Reshaping a minibinder against a lipocalin-like protein

Let us begin with the surface our binder covers. The target, a lipocalin-like domain-containing protein from Bacteroidota, presents a patch of strands and loops where a phenylalanine and several aliphatic side chains lie among charged residues.

Here is the target: MKKNNLIIVAVITTFLISTSCSKYDEGPLISFRSKTDRLCQTWKPKKILINGAETILTPDQQKTTIEFKKDGDLYLTTYRLSIAFPLTGTWKFYDKDEKLILSIDKGDPEPQVDTVKILRLMKDELWLKQKKDNIIEIHLEPK

And here is our starting minibinder, 77 residues long: SEEEEIERLREMLESLIEEFEEGLESGDLGKAASPSYQFYAVDIAEEALEFDNEELRRLVERVLELIREVREEKARQ

Modelled complex:
Amino acid sequence: MKKNNLIIVAVITTFLISTSCSKYDEGPLISFRSKTDRLCQTWKPKKILINGAETILTPDQQKTTIEFKKDGDLYLTTYRLSIAFPLTGTWKFYDKDEKLILSIDKGDPEPQVDTVKILRLMKDELWLKQKKDNIIEIHLEPK
Amino acid sequence: SEEEEIERLREMLESLIEEFEEGLESGDLGKAASPSYQFYAVDIAEEALEFDNEELRRLVERVLELIREVREEKARQ
Repeated sequence: MKKNNLIIVAVITTFLISTSCSKYDEGPLISFRSKTDRLCQTWKPKKILINGAETILTPDQQKTTIEFKKDGDLYLTTYRLSIAFPLTGTWKFYDKDEKLILSIDKGDPEPQVDTVKILRLMKDELWLKQKKDNIIEIHLEPK
Repeated sequence: SEEEEIERLREMLESLIEEFEEGLESGDLGKAASPSYQFYAVDIAEEALEFDNEELRRLVERVLELIREVREEKARQ
């Protein structure tokens, strides 16, 4: 009985996750432009937790990348059964920059829109959290 | 039941194969080339692989092969 867990992890590699209130460790003098500069790079997964429990990254997850561009564009390359799915979308800060709204085009009539909570945003660490059926947390590092 | 799930997945995989083959045969790929349909196909394939069933595995391998062929054909168009 592991098919639900496998499906959830596969969905995570396609979508990013939210929830929980956590402040950045950055001080009060850091501008919004500094946050954007830190966010706008290419990230890869380092760690994924489901309901607080760390999971082992699959080869597909290890190859996943997400790039945030300063113009609001988002590029996500995810893998399923070793098949690459290069996706595009948009992003923006939300809720006093504590969250991201991600809009991803998967070829459906409407884009998939997710809101994720930022748990940490440093130049070399991006932690995102989302609560759906499970509480999913992903820690990203620069590619 | 497990046997009912295996039969359901077999039918879904065969339907996916038919759609991909029709697109390749006609040259009008239609939804076979769409990312959302291919996402659906790999969702079904991943579910099918959880059953460790030889027939399902063979069908999954065919689906993945067809996705590759569809992508090659789209690149030529």

Every complex I describe is modeled, and every binding outcome is a prediction from those models, with nothing measured.

At the start, the binder's second helix lies across the target's Arg80, Leu81, Phe85 and Leu87, with one end against the target loop running from Lys106 to Asp108. The third helix reaches the target's Leu81, Ile83 and Ala84. Each mutant applies replacements to the running best binder and is judged against it.

Mutant 1. We start with L16S in the first helix, S34T in the loop before the second, and I44T in the second. None of the old residues keeps steady contact with the target. If the binder is given these replacements, it is predicted to bind better. The binder's Thr34 now rests on the target's Gly107, and its Pro35 settles against the target's Leu87 and Lys106. Threonine's extra methyl may help seat the loop, though we cannot separate the replacements. All three go into the running best.

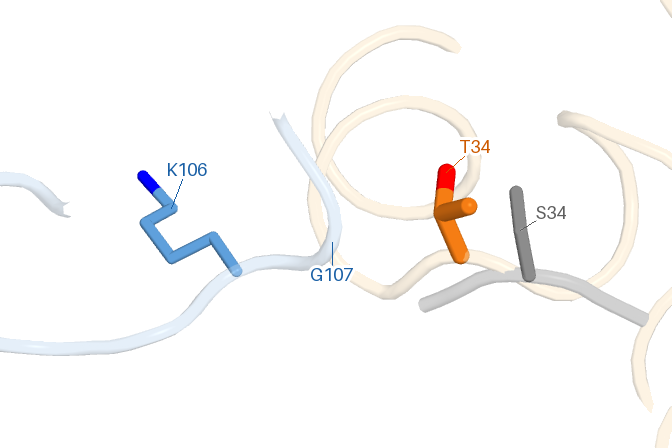
S34T beside the target's Lys106 and Gly107, with the old side chain gray, the new one orange and target residues blue. In every panel, a dashed line is a polar contact in that particular model; the description keeps to bonds found in a majority of the models.

Mutant 2. Next come F39D and F51A, both in the second helix. The binder's Phe39 lies against the target's Thr78, Arg80, Phe85, Leu87 and Lys106, while its Phe51 has no steady partner. The prediction for this pair: probable impairment. The new aspartate forms salt bridges with the target's Arg80 and Lys106 and still meets Phe85, but loses Thr78 and Leu87. Charge pairing may not repay the lost hydrophobic packing, and F51A could also matter. We keep neither.

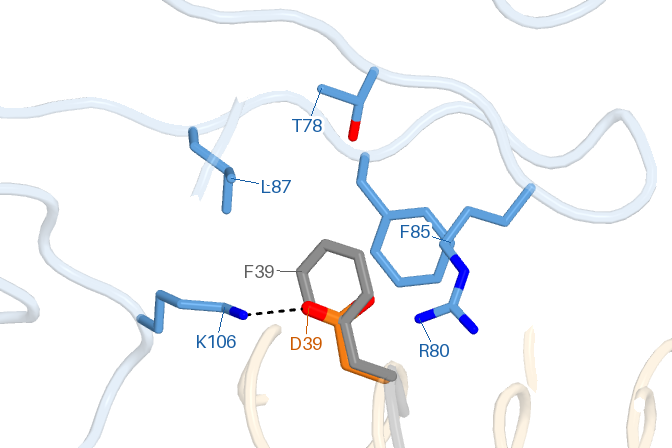
F39D among the target's Thr78, Arg80, Phe85, Leu87 and Lys106.

Mutant 3. Now take P35E, E50L and R71W. In the binder's second helix, Pro35 touches the target's Leu87 and Lys106, and Glu50 grazes the target's Met1. In its third, Arg71 hydrogen-bonds to the target's Ala84 backbone. As for these replacements, the binder ends up with about the same predicted binding. Glutamate adds a backbone hydrogen bond to the target's Lys106, and tryptophan trades the Ala84 bond for packing on the target's Phe85 and Pro86. Some neighboring contacts disappear, so gains and losses may cancel. The running best stands.

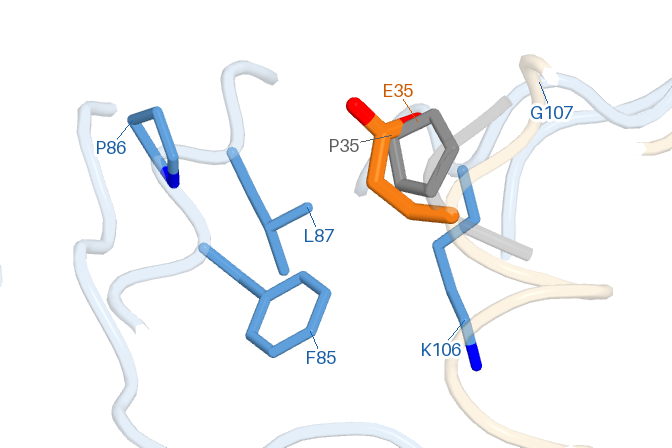
P35E near the target's Phe85, Pro86, Leu87 and Lys106.

Mutant 4. Consider F39W, D43Y and L64R. The binder's Phe39 occupies the patch around the target's Phe85, its Asp43 forms a salt bridge with the target's Arg80, and its third-helix Leu64 touches the target's Leu81 and Ile83. Given these replacements, the model would expect greatly diminished binding. Tryptophan reaches the target's Val9 but leaves Thr78, Leu87 and Lys106. Tyrosine merely leans on the target's Arg80, and arginine bonds to the target's Leu81 backbone. Sacrificing both a charge pair and nonpolar packing plausibly explains the drop, and we discard the set.

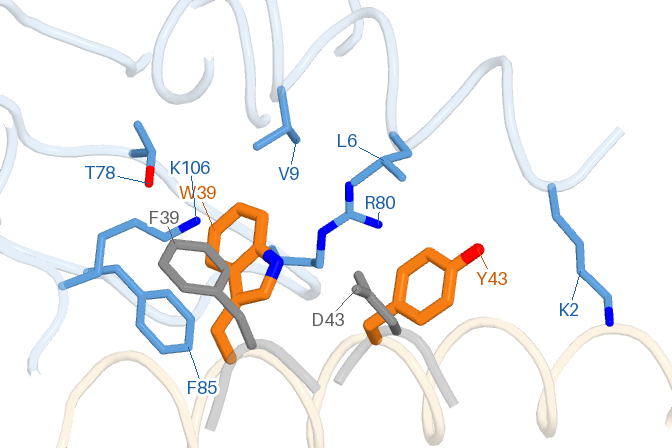
F39W and D43Y with target residues including Val9, Arg80 and Phe85.

Mutant 5. Here we have Q38K, F39I and E47M along the second helix. The binder's Gln38 and Phe39 both touch the target's Phe85, while its Glu47 has no lasting contact. This combination is predicted to weaken binding sharply. The binder adopts a different pose, with lysine and methionine unengaged and isoleucine against the target's Asp105 and Lys106. Changing both neighbors may loosen the hold on the target's aromatic ring. Nothing carries forward.

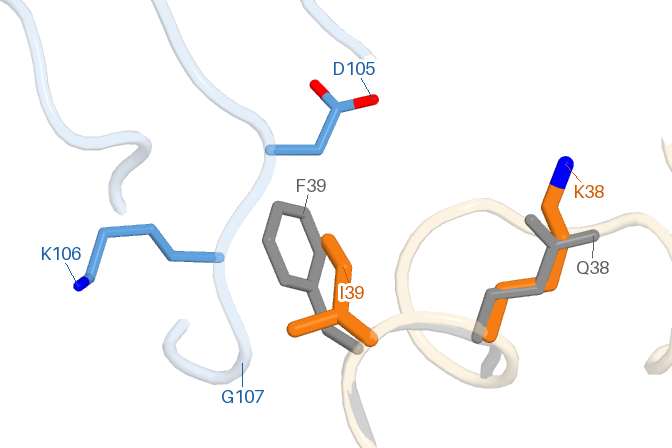
F39I and Q38K near the target's Asp105, Lys106 and Gly107, with the old binder laid onto the new pose.

Mutant 6. We stay on that helix for Y40D and V42A. The binder's Tyr40 has no steady partner, and its Val42 touches the target's Arg80, Leu81 and Phe85. What is modeled here is a pair of smaller side chains, and it appears to enhance binding. Alanine retains only the target's Phe85, aspartate stays unengaged, and the binder's Phe39 loses the target's Leu87 and Lys106. These contacts do not explain the gain, though a smaller residue might let the helix sit more comfortably. Both replacements join the running best.

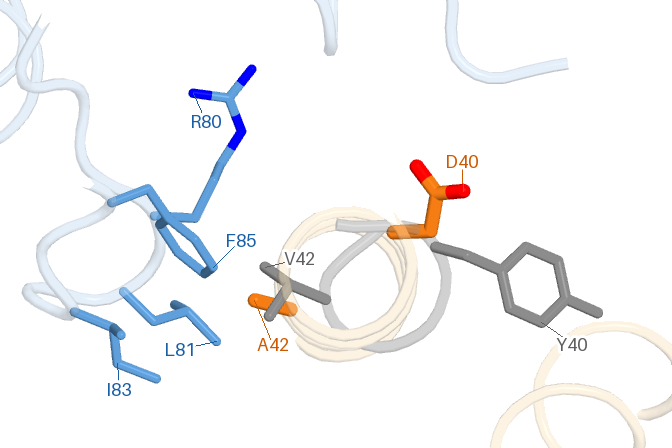
V42A and Y40D with the target's Arg80, Leu81, Ile83 and Phe85.

Mutant 7. What about A42N and E50W? The binder's Ala42 rests on the target's Phe85, and its Glu50 now touches the target's Lys2. If the binder is given this pair, it is expected to bind far worse. The pose changes, with asparagine bonding to the target's Pro86 backbone and tryptophan lying on the target's Met1. Perhaps a larger, polar side chain fits poorly where alanine sits, although the tryptophan could share the blame. We leave both behind.

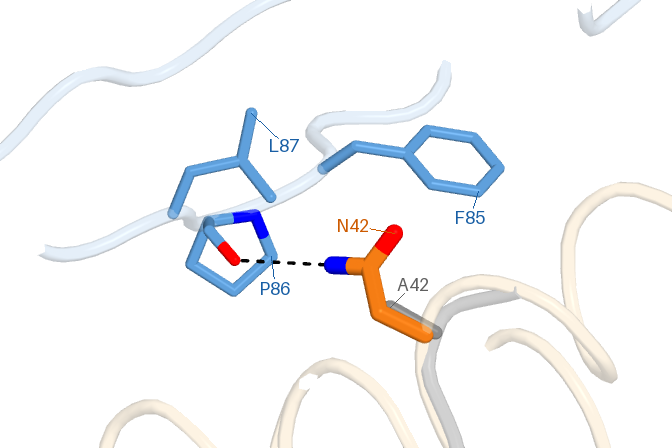
A42N near the target's Phe85, Pro86 and Leu87, with the old binder laid onto the new pose.

Mutant 8. Now we try Q38L and L64A. The binder's Gln38 meets the target's Phe85, and its Leu64 covers the target's Leu81 and Ile83. The computed verdict: probable impairment, and a large one. Both new side chains only brush those partners, and although the middle of the second helix gains contacts, the binder's Thr34, Pro35 and Leu49 lose some. Alanine is probably too short to span the target's aliphatic pair, but it is not tested alone. The running best is unchanged.

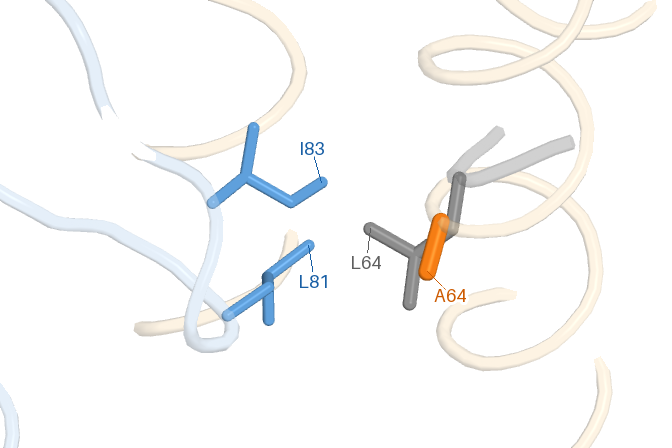
L64A beside the target's Leu81 and Ile83.

Mutant 9. This one combines Q38L, F39L and R71Q. The old glutamine touches the target's Phe85, the phenylalanine touches its Thr78, Arg80 and Phe85, and the arginine bonds to its Ala84 backbone. As for this trio, the binder ends up binding better in the model. Both leucines meet the target's Phe85, with the one at 39 also reaching Arg80 and Leu87, and glutamine preserves the backbone bond. The binder's Ile67 and Arg68 gain the target's Phe85 and Ile83, respectively. Better nonpolar packing may outweigh a lost salt bridge between the binder's Glu46 and the target's Arg80. This becomes the running best.

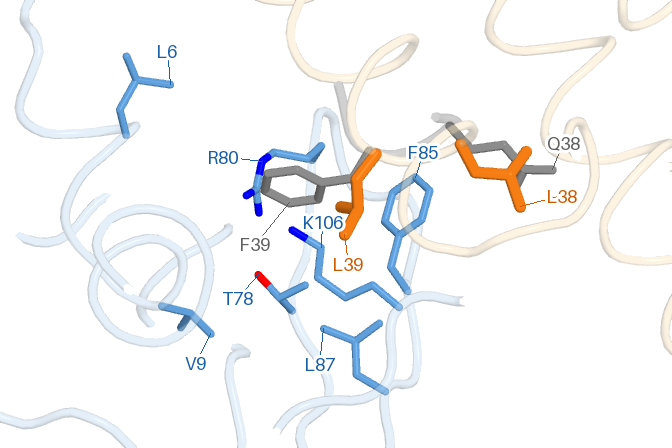
F39L and Q38L with target residues including Arg80, Phe85 and Leu87.

Mutant 10. We turn to E46T, L49V and L64Y. All three old residues touch the target's Leu81. The second-helix glutamate also lies on the target's Arg80, near its like-charged Asp60. Given these replacements, the model would expect diminished binding. Threonine and valine only skim the surface, while tyrosine keeps the target's Leu81 and Ile83. The shorter side chains seem to lack the reach this end of the helix needs, and we do not keep the mutant.

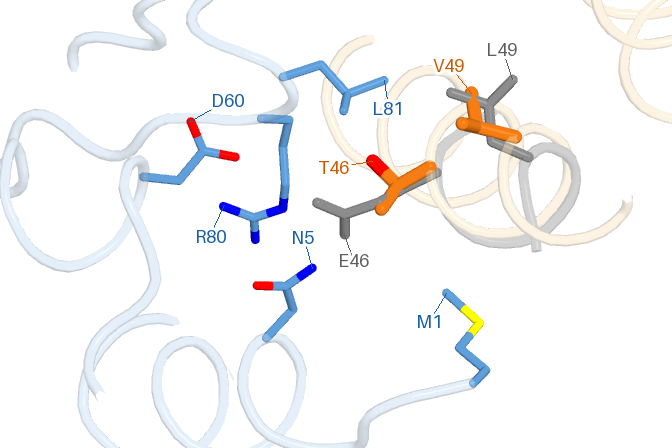
E46T and L49V with target residues including Asp60, Arg80 and Leu81.

Mutant 11. Next are L39I, A42M and A45V, all on the second helix. The binder's Leu39 and Ala42 share the target's Arg80 and Phe85, and its Ala45 grazes the target's Leu81. These replacements weaken predicted binding. Isoleucine holds only the target's Phe85, giving up Arg80 and Leu87. Methionine reaches the target's Leu81, but the binder's Glu46 and Leu49 lose it, even as the glutamate regains its salt bridge. Shape seems to matter as well as hydrophobicity, since isoleucine branches closer to the backbone than leucine. We set these aside.

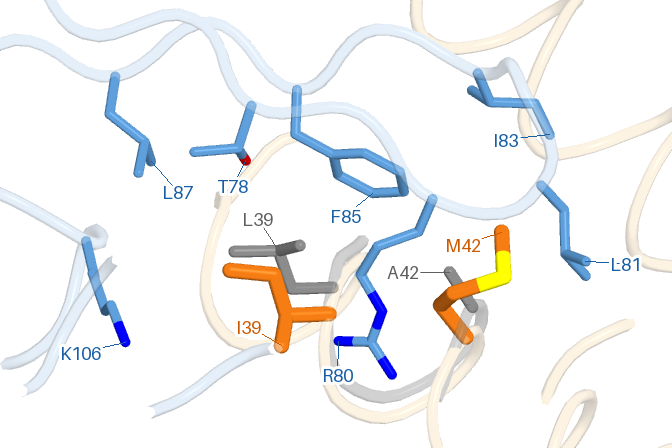
L39I and A42M with target residues including Arg80, Leu81, Phe85 and Leu87.

Mutant 12. Take P35F, L38V and Q71Y. The proline touches the target's Leu87 and Lys106, the leucine its Phe85, and the glutamine its Ala84 backbone. When this set is modeled, it appears to impair binding. Phenylalanine adds the target's Phe85 and Pro86, valine keeps Phe85, and tyrosine adds Ile83. Yet the binder's Leu39, Leu64 and Ile67 all lose packing, so the large rings may displace better-fitting neighbors. The running best stays.

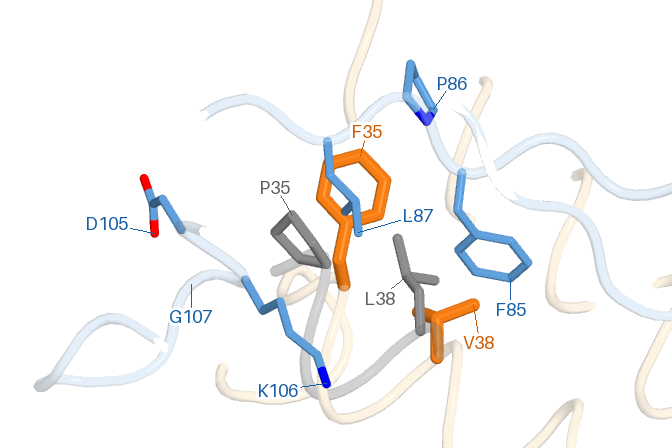
P35F and L38V with target residues including Phe85, Pro86, Leu87 and Lys106.

Mutant 13. Here are L39H, E46A and E50A. The leucine spans the target's Arg80, Phe85 and Leu87, the first glutamate lies on its Arg80 and Leu81, and the second brushes its Met1. If the binder is given these replacements, it is predicted to bind much worse. Histidine retains only the target's Phe85, and the alanine at 46 only its Leu81. Both positions thus release the target's Arg80, a plausible cause of the decline. None is retained.

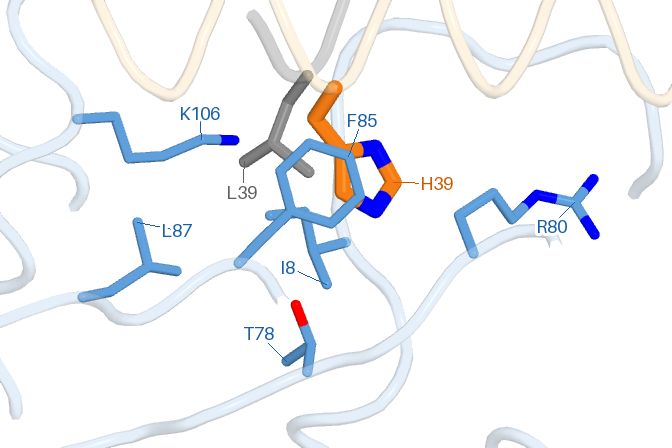
L39H with target residues including Arg80, Phe85 and Leu87.

Mutant 14. Now come T34Y, A42S and E46P. The threonine rests on the target's Gly107, the alanine on its Arg80 and Phe85, and the glutamate on its Arg80 and Leu81. The forecast on this target: probable severe impairment. Tyrosine only grazes the target's Lys106, serine keeps alanine's partners, and proline makes no steady contact. Proline lacks a backbone amide hydrogen and may distort the helix, which would fit the binder's Leu49 also leaving the target's Leu81. We drop all three.

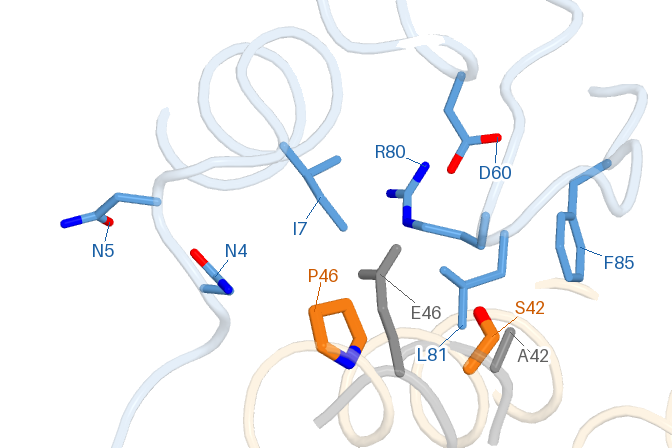
E46P and A42S with target residues including Asp60, Arg80, Leu81 and Phe85.

Mutant 15. Consider P35D and L64M, where the proline meets the target's Leu87 and Lys106 and the leucine meets its Leu81 and Ile83. As for this pair, the binder is expected to end up binding about as well as before. Both new residues keep those partners, and aspartate adds a backbone hydrogen bond to the target's Lys106. Methionine, long and nonpolar, seems a fair substitute for leucine. We stay with the running best.

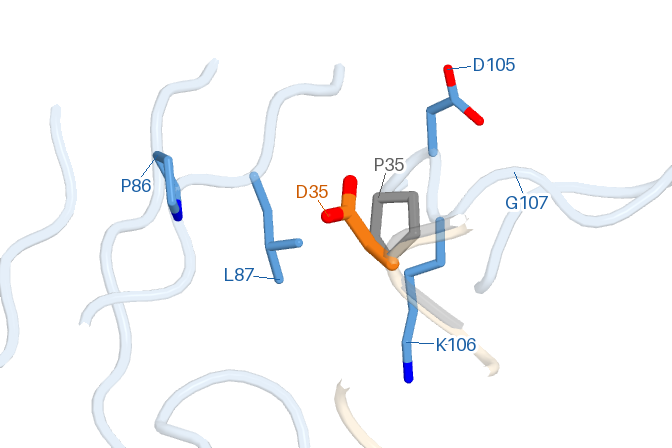
P35D with target residues including Leu87, Asp105 and Lys106.

Mutant 16. We move to S36Q and E50R. Early in the second helix, the binder's Ser36 pairs backbone to backbone with the target's Lys106 and hydrogen-bonds to the target's Asp108. The binder's Glu50 skims the target's Met1. Given these replacements, the model would expect weaker binding. Glutamine keeps the backbone pairing but loses the target's Asp108, while arginine bonds to the target's Asn5. Serine's short hydroxyl may suit that aspartate in a way the new bond cannot offset. Neither carries forward.

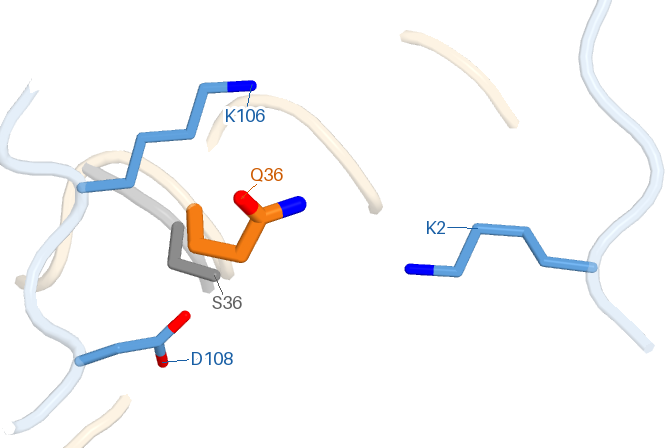
S36Q beside the target's Lys2, Lys106 and Asp108.

Mutant 17. Here we make S16A, L38Q and D40K. Of the old residues, only the binder's Leu38 steadily touches the target, at Phe85. The set has essentially no effect on predicted binding. Glutamine still meets that ring and the other two remain unengaged, although the binder's Leu39 loses the target's Leu87. This suggests that leucine at 38 is not essential. The running best is kept as it is.

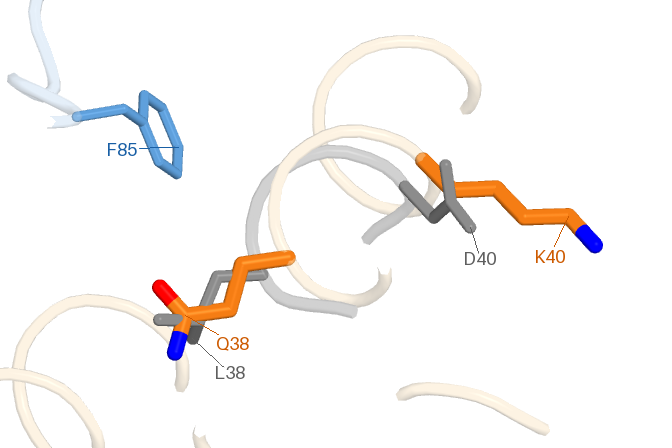
L38Q and D40K with the target's Phe85.

Our overall best is therefore mutant 9, carrying L16S, S34T, Q38L, F39L, Y40D, V42A, I44T and R71Q. It is predicted to bind far better than the starting design, and its interface is modeled with confidence.

Here is its sequence: SEEEEIERLREMLESSIEEFEEGLESGDLGKAATPSYLLDAADTAEEALEFDNEELRRLVERVLELIREVQEEKARQ

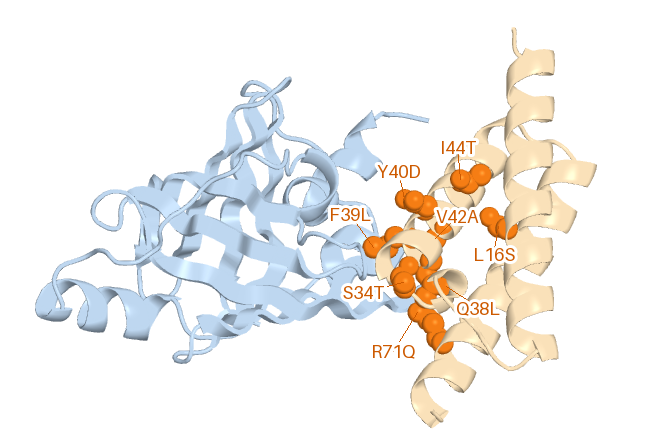
The final complex, with the target pale blue, the binder pale orange and side chains that differ from the start as orange spheres.

So what does this target want? Because replacements come in groups, our lessons about single positions are inferences. The predictions favor a close nonpolar fit around the target's Phe85 and Arg80, built from leucine at binder position 39, a small alanine at 42, and leucine or glutamine at 38. They favor covering the target's Leu81 and Ile83 with side chains long enough to reach: the binder's Glu46, Leu49 and Ile67, with leucine or methionine at 64.

Around that core, the favored design pairs its Asp43 with the target's Arg80, its Ser36 with the target's Lys106 and Asp108, its Thr34 with the target's Gly107, and its Gln71 with the target's Ala84 backbone. Binder position 35 appears to accept proline or an acidic residue. The predictions discourage aspartate, histidine, tryptophan or isoleucine at 39, polar or bulky residues at 42, shortened side chains at 46 and 64, and proline in mid-helix. Above all, they argue against new contacts that come at the expense of the central packing.